Biochemist: The target is an ArsR family transcriptional regulator from Euryarchaeota, and the site is a chemical puzzle. It is crowded with arginine and lysine, yet tyrosines, a tryptophan and valines sit among the charges. A binder has to answer the positive charge and still bury greasy surface. The binder is an antibody Fv, with chains HC and LC, each numbered straight through from its first residue.
Target sequence: MKKETIDLFFSTKTLQIFLKMDEEDYVANIRHKVGCMYSYTTAKMRAFEKLGLVTSERKGRVVWYKLTDRGRVLREKLKDLVEG
Starting binder, HC then LC: VH: QVQLQESGPGLVKPSETLSLTCTVSGGSISSSNVEWGWIRQPPGKGLEWIGSIDGSGFTPYNPSLKSRVTISVDTSKNQFSLKMNSMTAADTAVYYCARAEILDVDDDPDNVLFPVDYWGQGTLVTVSS VL: QSALTQPPSVSGAPGQRVAISCTGSSADIGYGDYVHWYQQLPRTAPKLLIYGNDNRPSGVPDRFSGSQSGTSASLVITGLQPEDEADYFCQSDDRLNLAVVFGTGTKVTVL

Predicted complex (target, then binder):
Amino acid sequence: MKKETIDLFFSTKTLQIFLKMDEEDYVANIRHKVGCMYSYTTAKMRAFEKLGLVTSERKGRVVWYKLTDRGRVLREKLKDLVEG
Amino acid sequence: QVQLQESGPGLVKPSETLSLTCTVSGGSISSSNVEWGWIRQPPGKGLEWIGSIDGSGFTPYNPSLKSRVTISVDTSKNQFSLKMNSMTAADTAVYYCARAEILDVDDDPDNVLFPVDYWGQGTLVTVSS
Amino acid sequence: QSALTQPPSVSGAPGQRVAISCTGSSADIGYGDYVHWYQQLPRTAPKLLIYGNDNRPSGVPDRFSGSQSGTSASLVITGLQPEDEADYFCQSDDRLNLAVVFGTGTKVTVL
């Protein structure tokens, strides 16, 4: 596992953002579900995209983020770790 | 120097469909950094967004109007249009077509502004029997 | 969709300062949603006055300024002039509900 990926997920809020996003979601909805700042959530979604865990596309007035196959696999592993 | 001009009927009967067209001059309707919209204002009252359309054809609508509104583009005529079904007296208003410029803040794709930088002159639509 | 709340009217003598507030129950003004302001002179279309809370488009006098603090945005007119008598509307993108929301409007009267 890359150091950048490890460093990113040592935050409880980062885990909550990644675990609570829908398959396809937008920042305003994610931050509302997690209870964190808009800019913080945006920064984390951008970091996930750099790591290949999500992709993004502007649809209308907002940017939509969608889990990649790698993102789904990592999310299932993180769910197992957190719950176990 | 972009100019917007509404055209369409000033009088519509209850239950009928309103059809308005906005003609764009001094700029292209296919521009990728703008969004085209419809906004209305009942006499003596405030502004209400109806919906928008962007260069990719995505059409967000006001949730309270969504079931009876359609916005479309005719690129060959440099026009966009509003159709609103089932008109009632509550729909009597001045209807504006509008352009919003898409502006990045700090090169952040999630931090984008949509100020309305051009308005048409407005056209009064009265719904009366 | 809830409109953003503005005072219905404000007034001032020429040369004075007036301020217009804009607050919203459904908009996240304090959480990163930006506010734009429009001036509507009598019997005319609105025109953009301030965008992104505090940016003035070219051609707008510097006596108009905008700001955001907490969950509220504000438009300030200093050095009030007779031609500033108009209706003023704020607007925000309600990114949570994927909608555009305008304020209820404020009539500025110059005494």

Structural biologist: One caution first: the structures and the outcomes alike are computed, with binding judged by a model rather than measured at the bench. The starting design is the first baseline, and a substitution is carried forward only when its step improves on the baseline.

Biochemist: Start in CDR-L1 of LC. True or false: G30D would cost the binder some of its predicted binding.

Structural biologist: False; predicted binding improves, and G30D joins the baseline. G30 has no steady contact with the target, whereas D30 forms a salt bridge with the target's R31. A likely reason is that an acid suits this basic surface better than a residue with no side chain to offer.

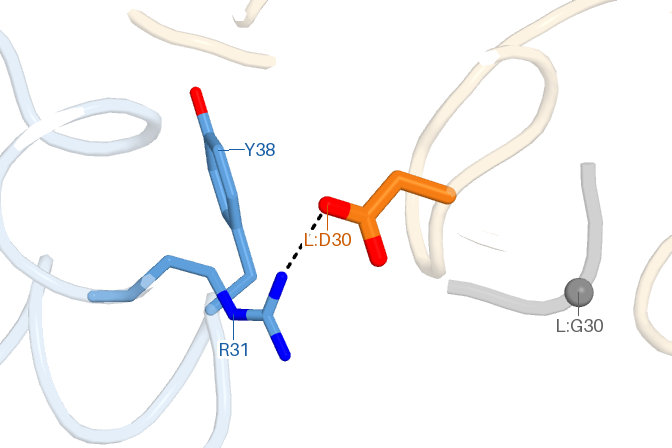
LC G30D with the target's R31 and Y38, the old binder laid onto the new pose; the old side chain is gray, the new one orange and the target's residues blue. Each close-up shows one of several predicted models, with close polar atoms joined by dashes; the text follows the consensus of the predictions, so the two can differ.

Biochemist: Next, three substitutions together: D110Q in CDR-H3 of HC, with D30P and Y31N in CDR-L1 of LC. Is predicted binding tightened or loosened?

Structural biologist: Seemingly neither, so the baseline stays as it was. HC Q110 keeps the hydrogen bond that D110 makes to the target's Y38, and also rests against T42 and V63. LC P30 gives up the salt bridge to R31, and N31 loses a faint touch on Y38. Perhaps the glutamine's contacts offset those losses, but the step can't separate the three.

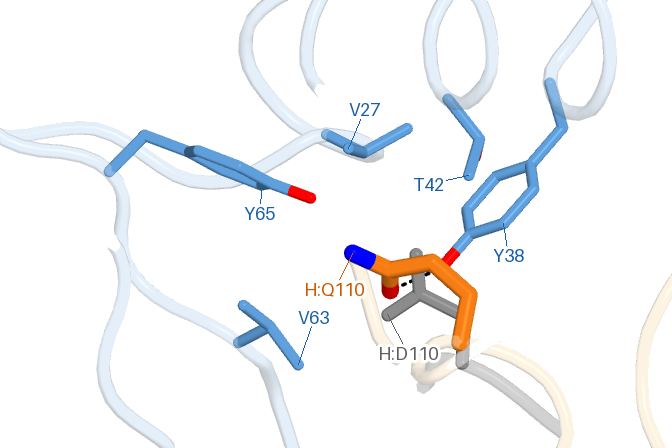
HC D110Q with the target's V27, Y38, T42, V63 and Y65.

Biochemist: Now HC D107W in CDR-H3, with LC D30Y in CDR-L1 and LC R95K and L96V in CDR-L3. Is this variant worse than the baseline at binding the target, as modelled?

Structural biologist: Yes, far worse, and none of the four is kept. In the baseline, LC R95 lies on the target's Y38 and hydrogen-bonds to it. LC L96 covers H32, while its backbone hydrogen-bonds to Y26. LC D30 holds R31, and HC D107 only grazes R46. The model can't place the variant reliably, so the contacts don't say which substitution does the damage.

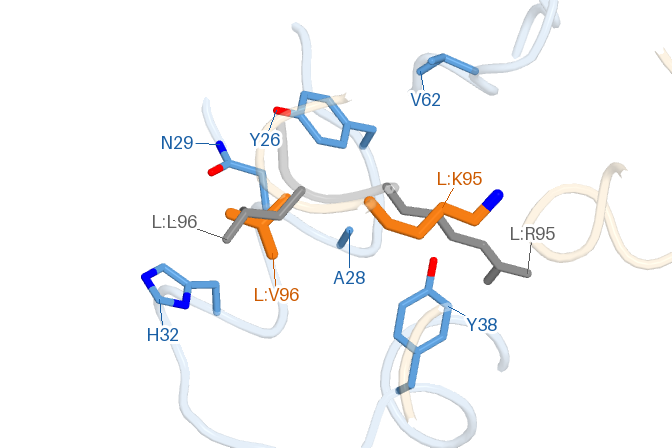
LC L96V and R95K with the target's Y26, A28, N29, H32, Y38 and V62.

Biochemist: What is the expected affinity change for HC F58T in CDR-H2 and D110M in CDR-H3, combined with LC R95Y and L98Y in CDR-L3?

Structural biologist: A large decrease; the baseline is unchanged. HC F58 covers the target's K59 and G60, HC D110 hydrogen-bonds to Y38, and LC L98 sits against Y26, V62 and W64. LC R95 also engages Y38. Four contact residues change at once and the new pose is unreliable, so no single one can be blamed.

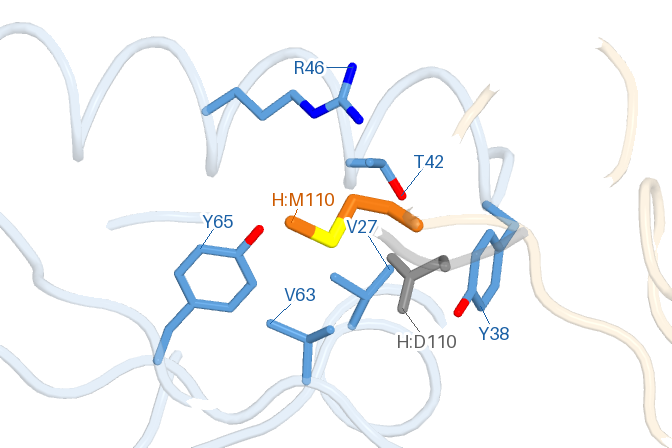
HC D110M with the target's V27, Y38, T42, R46, V63 and Y65.

Biochemist: A single substitution in CDR-L3: LC V100E. Does it lose or gain predicted affinity relative to the baseline?

Structural biologist: It loses affinity, so V100 stays. That may surprise, because E100 keeps V100's contact with the target's R61 and adds a salt bridge to it. But LC D93 loses its own salt bridge with R61, and LC R95 loses its hydrogen bond to Y38. My inference is that a second acid competes for an arginine already paired, adding little new.

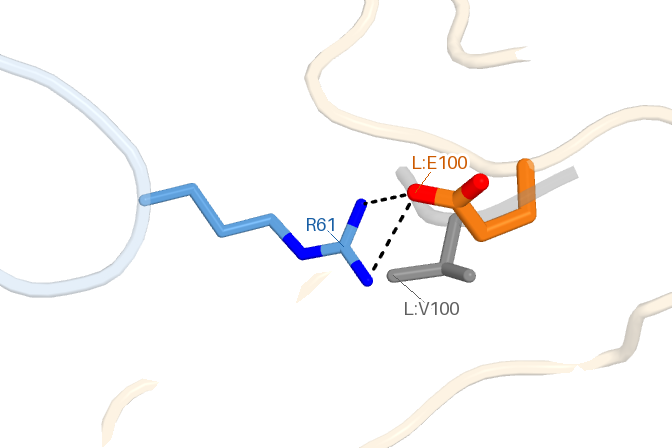
LC V100E with the target's R61.

Biochemist: True or false: HC A100R and P109V in CDR-H3, together with LC D93S and R95K in CDR-L3, would cost the binder some of its predicted binding.

Structural biologist: True, and the predicted loss is large; all four are dropped. HC P109 touches the target's R46 and V63, and its backbone hydrogen-bonds to R58. LC D93 pairs with R61, a salt bridge that uncharged serine can't make. HC A100 has only slight contact with R61. Losing the D93 charge may contribute, but without a dependable pose its share is unknown.

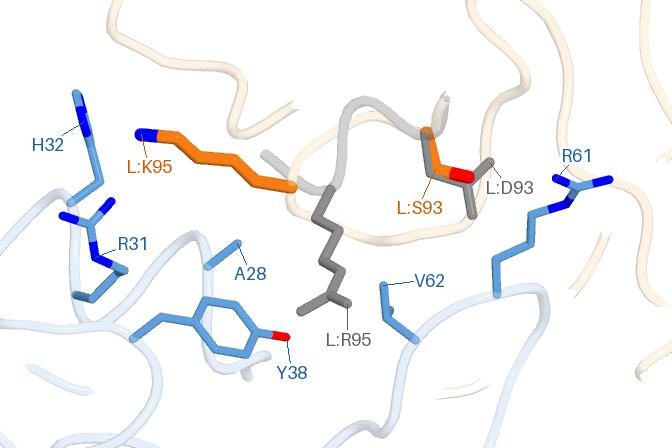
LC R95K and D93S with the target's A28, R31, H32, Y38, R61 and V62, the variant laid onto the earlier design's pose.

Biochemist: Take HC F58K in CDR-H2, HC D110E and V112P in CDR-H3, and LC D30G in CDR-L1. Is predicted binding tightened or loosened?

Structural biologist: Loosened, and by a wide margin; the baseline holds. LC D30G removes the acid that pairs with R31. HC F58K puts a positive charge where an aromatic ring covers the target's K59, which looks unfavorable. HC V112 lies against R58, and D110 bonds to Y38. The pose is again unreliable, so this says little about D110E by itself.

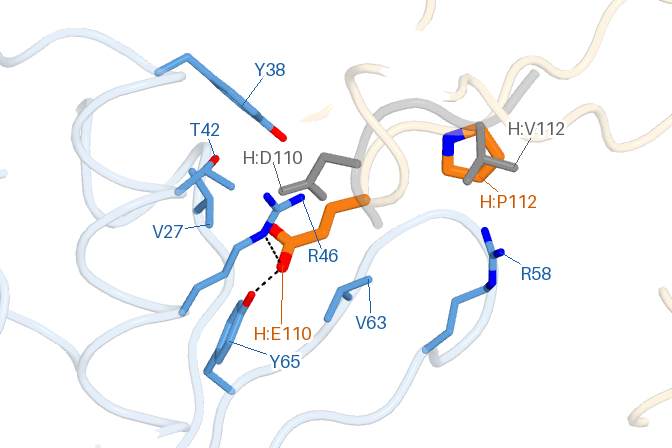
HC D110E and V112P with the target's V27, Y38, T42, R46, R58, V63 and Y65.

Biochemist: HC P109E and F114Y in CDR-H3, with LC D93T in CDR-L3: is that variant predicted to bind worse than the baseline?

Structural biologist: Yes, far worse, and nothing carries forward. HC P109 sits against the target's R46 and V63, and HC F114 lies on R61, the same arginine that LC D93 pairs with. Threonine can't replace that charge. Still, the three changes arrive together and the model finds no trustworthy arrangement for them.

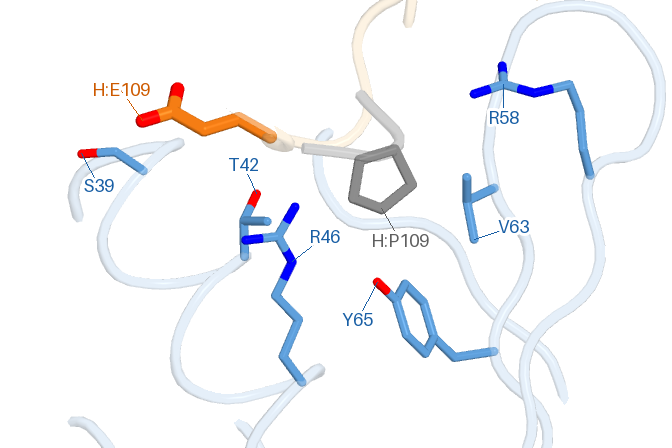
HC P109E with the target's S39, T42, R46, R58, V63 and Y65, the variant laid onto the earlier design's pose.

Biochemist: Four in HC: N33R in CDR-H1, T59A in CDR-H2, and E101K and P115F in CDR-H3. What is the expected affinity change?

Structural biologist: An increase, and all four enter the baseline. None of the original residues has a steady target contact, and A59, K101 and F115 make none either. R33 reaches the target's R58, oddly a meeting of like charges. Nearby, HC E35 gains a hydrogen bond to the backbone of R61 and HC D54 settles on G60. The contacts don't fully explain the gain, and the four can't be ranked.

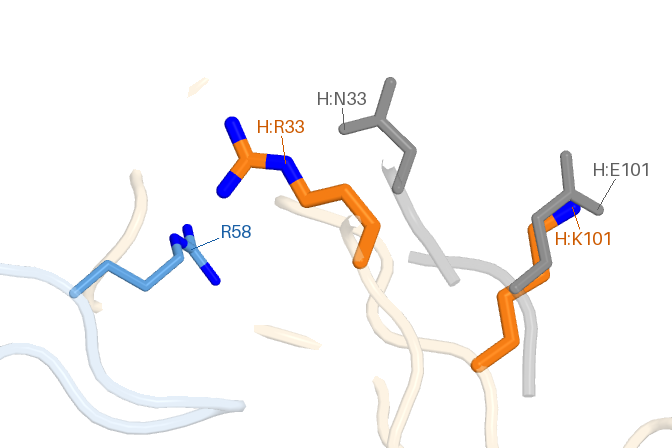
HC N33R and E101K with the target's R58.

Biochemist: Three conservative swaps in HC: S56T in CDR-H2, with I102L and D104E in CDR-H3. Does the variant lose or gain predicted affinity relative to the baseline?

Structural biologist: It loses a great deal, so the originals stay. Yet E104 keeps D104's salt bridge with the target's R58, and L102 still touches R61, trading G60 for R58. T56 loses a slight contact with K59. Elsewhere, HC D108 loses its salt bridge with R46. Those changes look too modest to account for so large a fall.

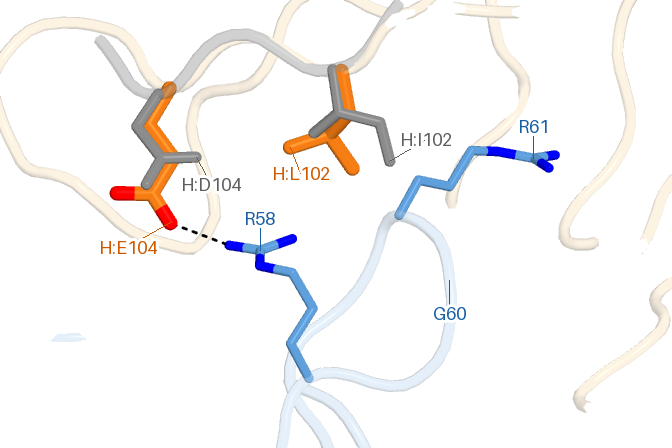
HC I102L and D104E with the target's R58, G60 and R61.

Biochemist: Back to LC, with D30K in CDR-L1 and R95Y and L96I in CDR-L3. True or false: this would cost the binder some of its predicted binding.

Structural biologist: True, predicted binding is lost, and the three are set aside. K30 now lies against the target's H32, where D30 only brushed Y38. Y95 leaves Y38 for A28, N29 and H32, and its backbone bonds to Y26. I96 keeps L96's backbone bond to Y26 but loses the contacts with N29 and H32. Across the interface, HC E35 loses its salt bridge with R61. A lysine on so basic a surface is a plausible handicap, though not an isolated one.

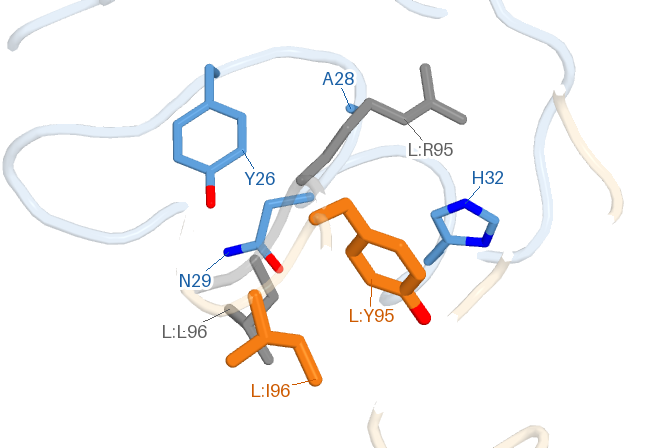
LC R95Y and L96I with the target's Y26, A28, N29 and H32, the old binder laid onto the new pose.

Biochemist: One substitution in CDR-H2: HC D54S. Is predicted binding tightened or loosened?

Structural biologist: Seemingly neither, so the baseline keeps D54. The aspartate's side chain hydrogen-bonds to the backbone of the target's G60; S54 hardly reaches that glycine. The salt bridge between HC D108 and R46 also disappears from the model. Since binding is predicted to hold, the D54 contact appears dispensable here.

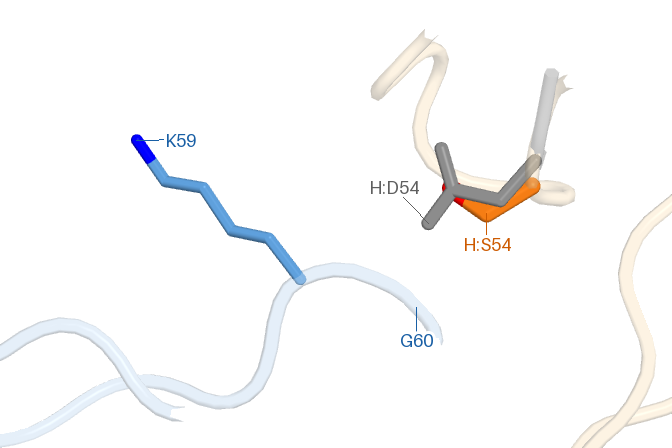
HC D54S with the target's K59 and G60.

Biochemist: Now HC D54L and F58S in CDR-H2, plus LC D28Y in CDR-L1. Is this variant worse than the baseline at binding the target, as predicted?

Structural biologist: Yes, it is worse, and the baseline stands. L54 does cover K59 and G60. But S58 loses the contacts F58 makes with K59 and W64, and Y28 loses D28's salt bridge with R31. A small polar serine can't cover what a phenylalanine covers, which may be part of the cost; the step doesn't divide the blame.

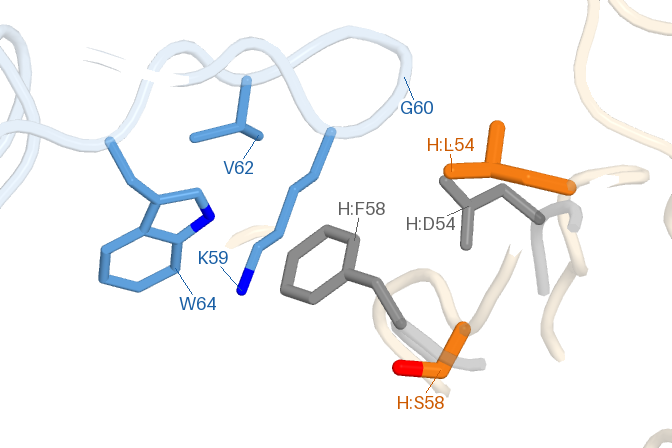
HC D54L and F58S with the target's K59, G60, V62 and W64.

Biochemist: A single substitution in CDR-L3: LC L96H. What is the expected affinity change?

Structural biologist: A decrease, so L96 remains. H96 keeps the backbone hydrogen bond to the target's Y26 and the contact with H32, but loses N29. Because this substitution is alone, the predicted loss belongs to it. The likely reason is that a polar ring is a poorer fit here than leucine's greasy side chain.

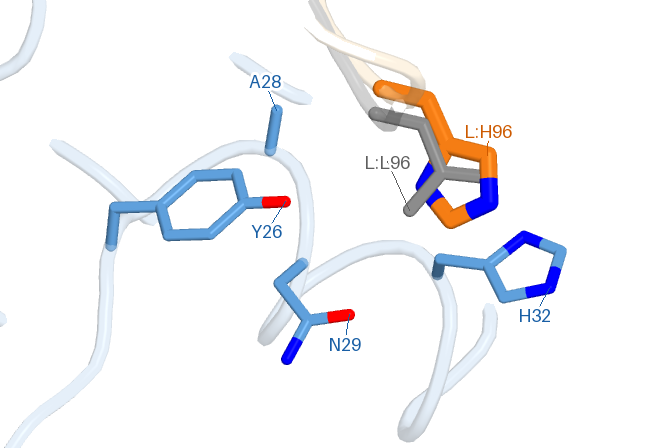
LC L96H with the target's Y26, A28, N29 and H32.

Biochemist: HC D54S returns, now with D110E and V112T in CDR-H3. Does the variant lose or gain predicted affinity relative to the baseline?

Structural biologist: It gains affinity, and all three become part of the baseline. S54 again hardly meets G60. E110 gives up D110's salt bridge with the target's R46 and hydrogen bond to Y65, but keeps T42 and V63, adds V27, and hydrogen-bonds to Y38. T112, like V112, only skims R58 and R61. D54S alone is neutral, so the gain probably comes from D110E, V112T or the combination. The longer acid's extra reach is one possible reason.

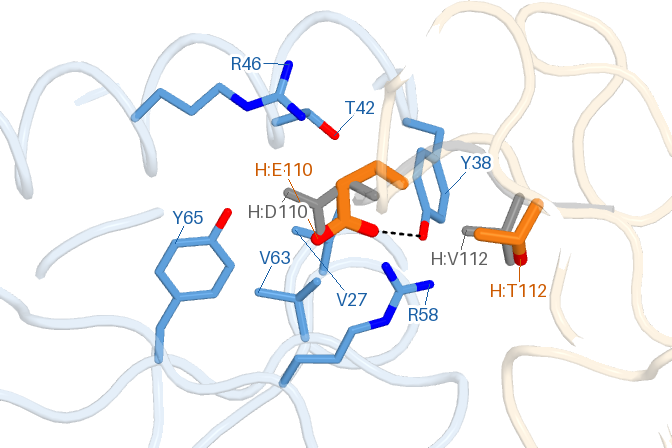
HC D110E and V112T with the target's V27, Y38, T42, R46, R58, V63 and Y65.

Biochemist: Where does that leave the binder?

Structural biologist: This last baseline is the best design overall, predicted to bind far better than the start. It carries LC G30D and HC N33R, D54S, T59A, E101K, D110E, V112T and P115F.
Final binder, HC then LC: VH: QVQLQESGPGLVKPSETLSLTCTVSGGSISSSRVEWGWIRQPPGKGLEWIGSISGSGFAPYNPSLKSRVTISVDTSKNQFSLKMNSMTAADTAVYYCARAKILDVDDDPENTLFFVDYWGQGTLVTVSS VL: QSALTQPPSVSGAPGQRVAISCTGSSADIDYGDYVHWYQQLPRTAPKLLIYGNDNRPSGVPDRFSGSQSGTSASLVITGLQPEDEADYFCQSDDRLNLAVVFGTGTKVTVL

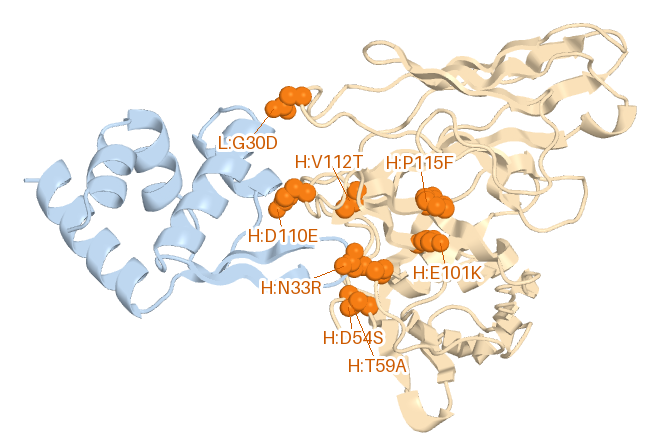
The whole final complex, with the target pale blue, the binder pale orange and the side chains that differ from the start shown as orange spheres.

Biochemist: So what does this target want from a binder?

Structural biologist: The predictions favor acids spread over the basic patch, each with its own partner. In the final model, HC E35 and LC D93 hold the target's R61, HC D104 holds R58, HC D108 holds R46, and LC D28 holds R31. LC D30 now bonds to S39 instead of R31. An acid there helps when introduced alone, though one mixed step tolerates proline.

Biochemist: And between the charges?

Structural biologist: Greasy and aromatic side chains. The predictions favor leucine at LC 96, where histidine alone costs binding, and valine at LC 100, where an extra acid does. HC F58, over K59, V62 and W64, and LC L98, over Y26 and V62, look worth keeping, as do HC P109 and F114. The evidence at those four is weaker, since their replacements fail only in company. The same goes for LC R95 on Y38.

Biochemist: What is best avoided?

Structural biologist: Crowding a second acid onto an arginine already paired, and changing several contact residues at once. Adding positive charge calls for care, not a ban: LC D30K and HC F58K appear in losing combinations, yet HC N33R and E101K arrive in a winning one. At HC 110, glutamate is favored in the final setting, but it also appears in a failed combination, so its value may depend on its neighbors. HC 54 looks forgiving of serine.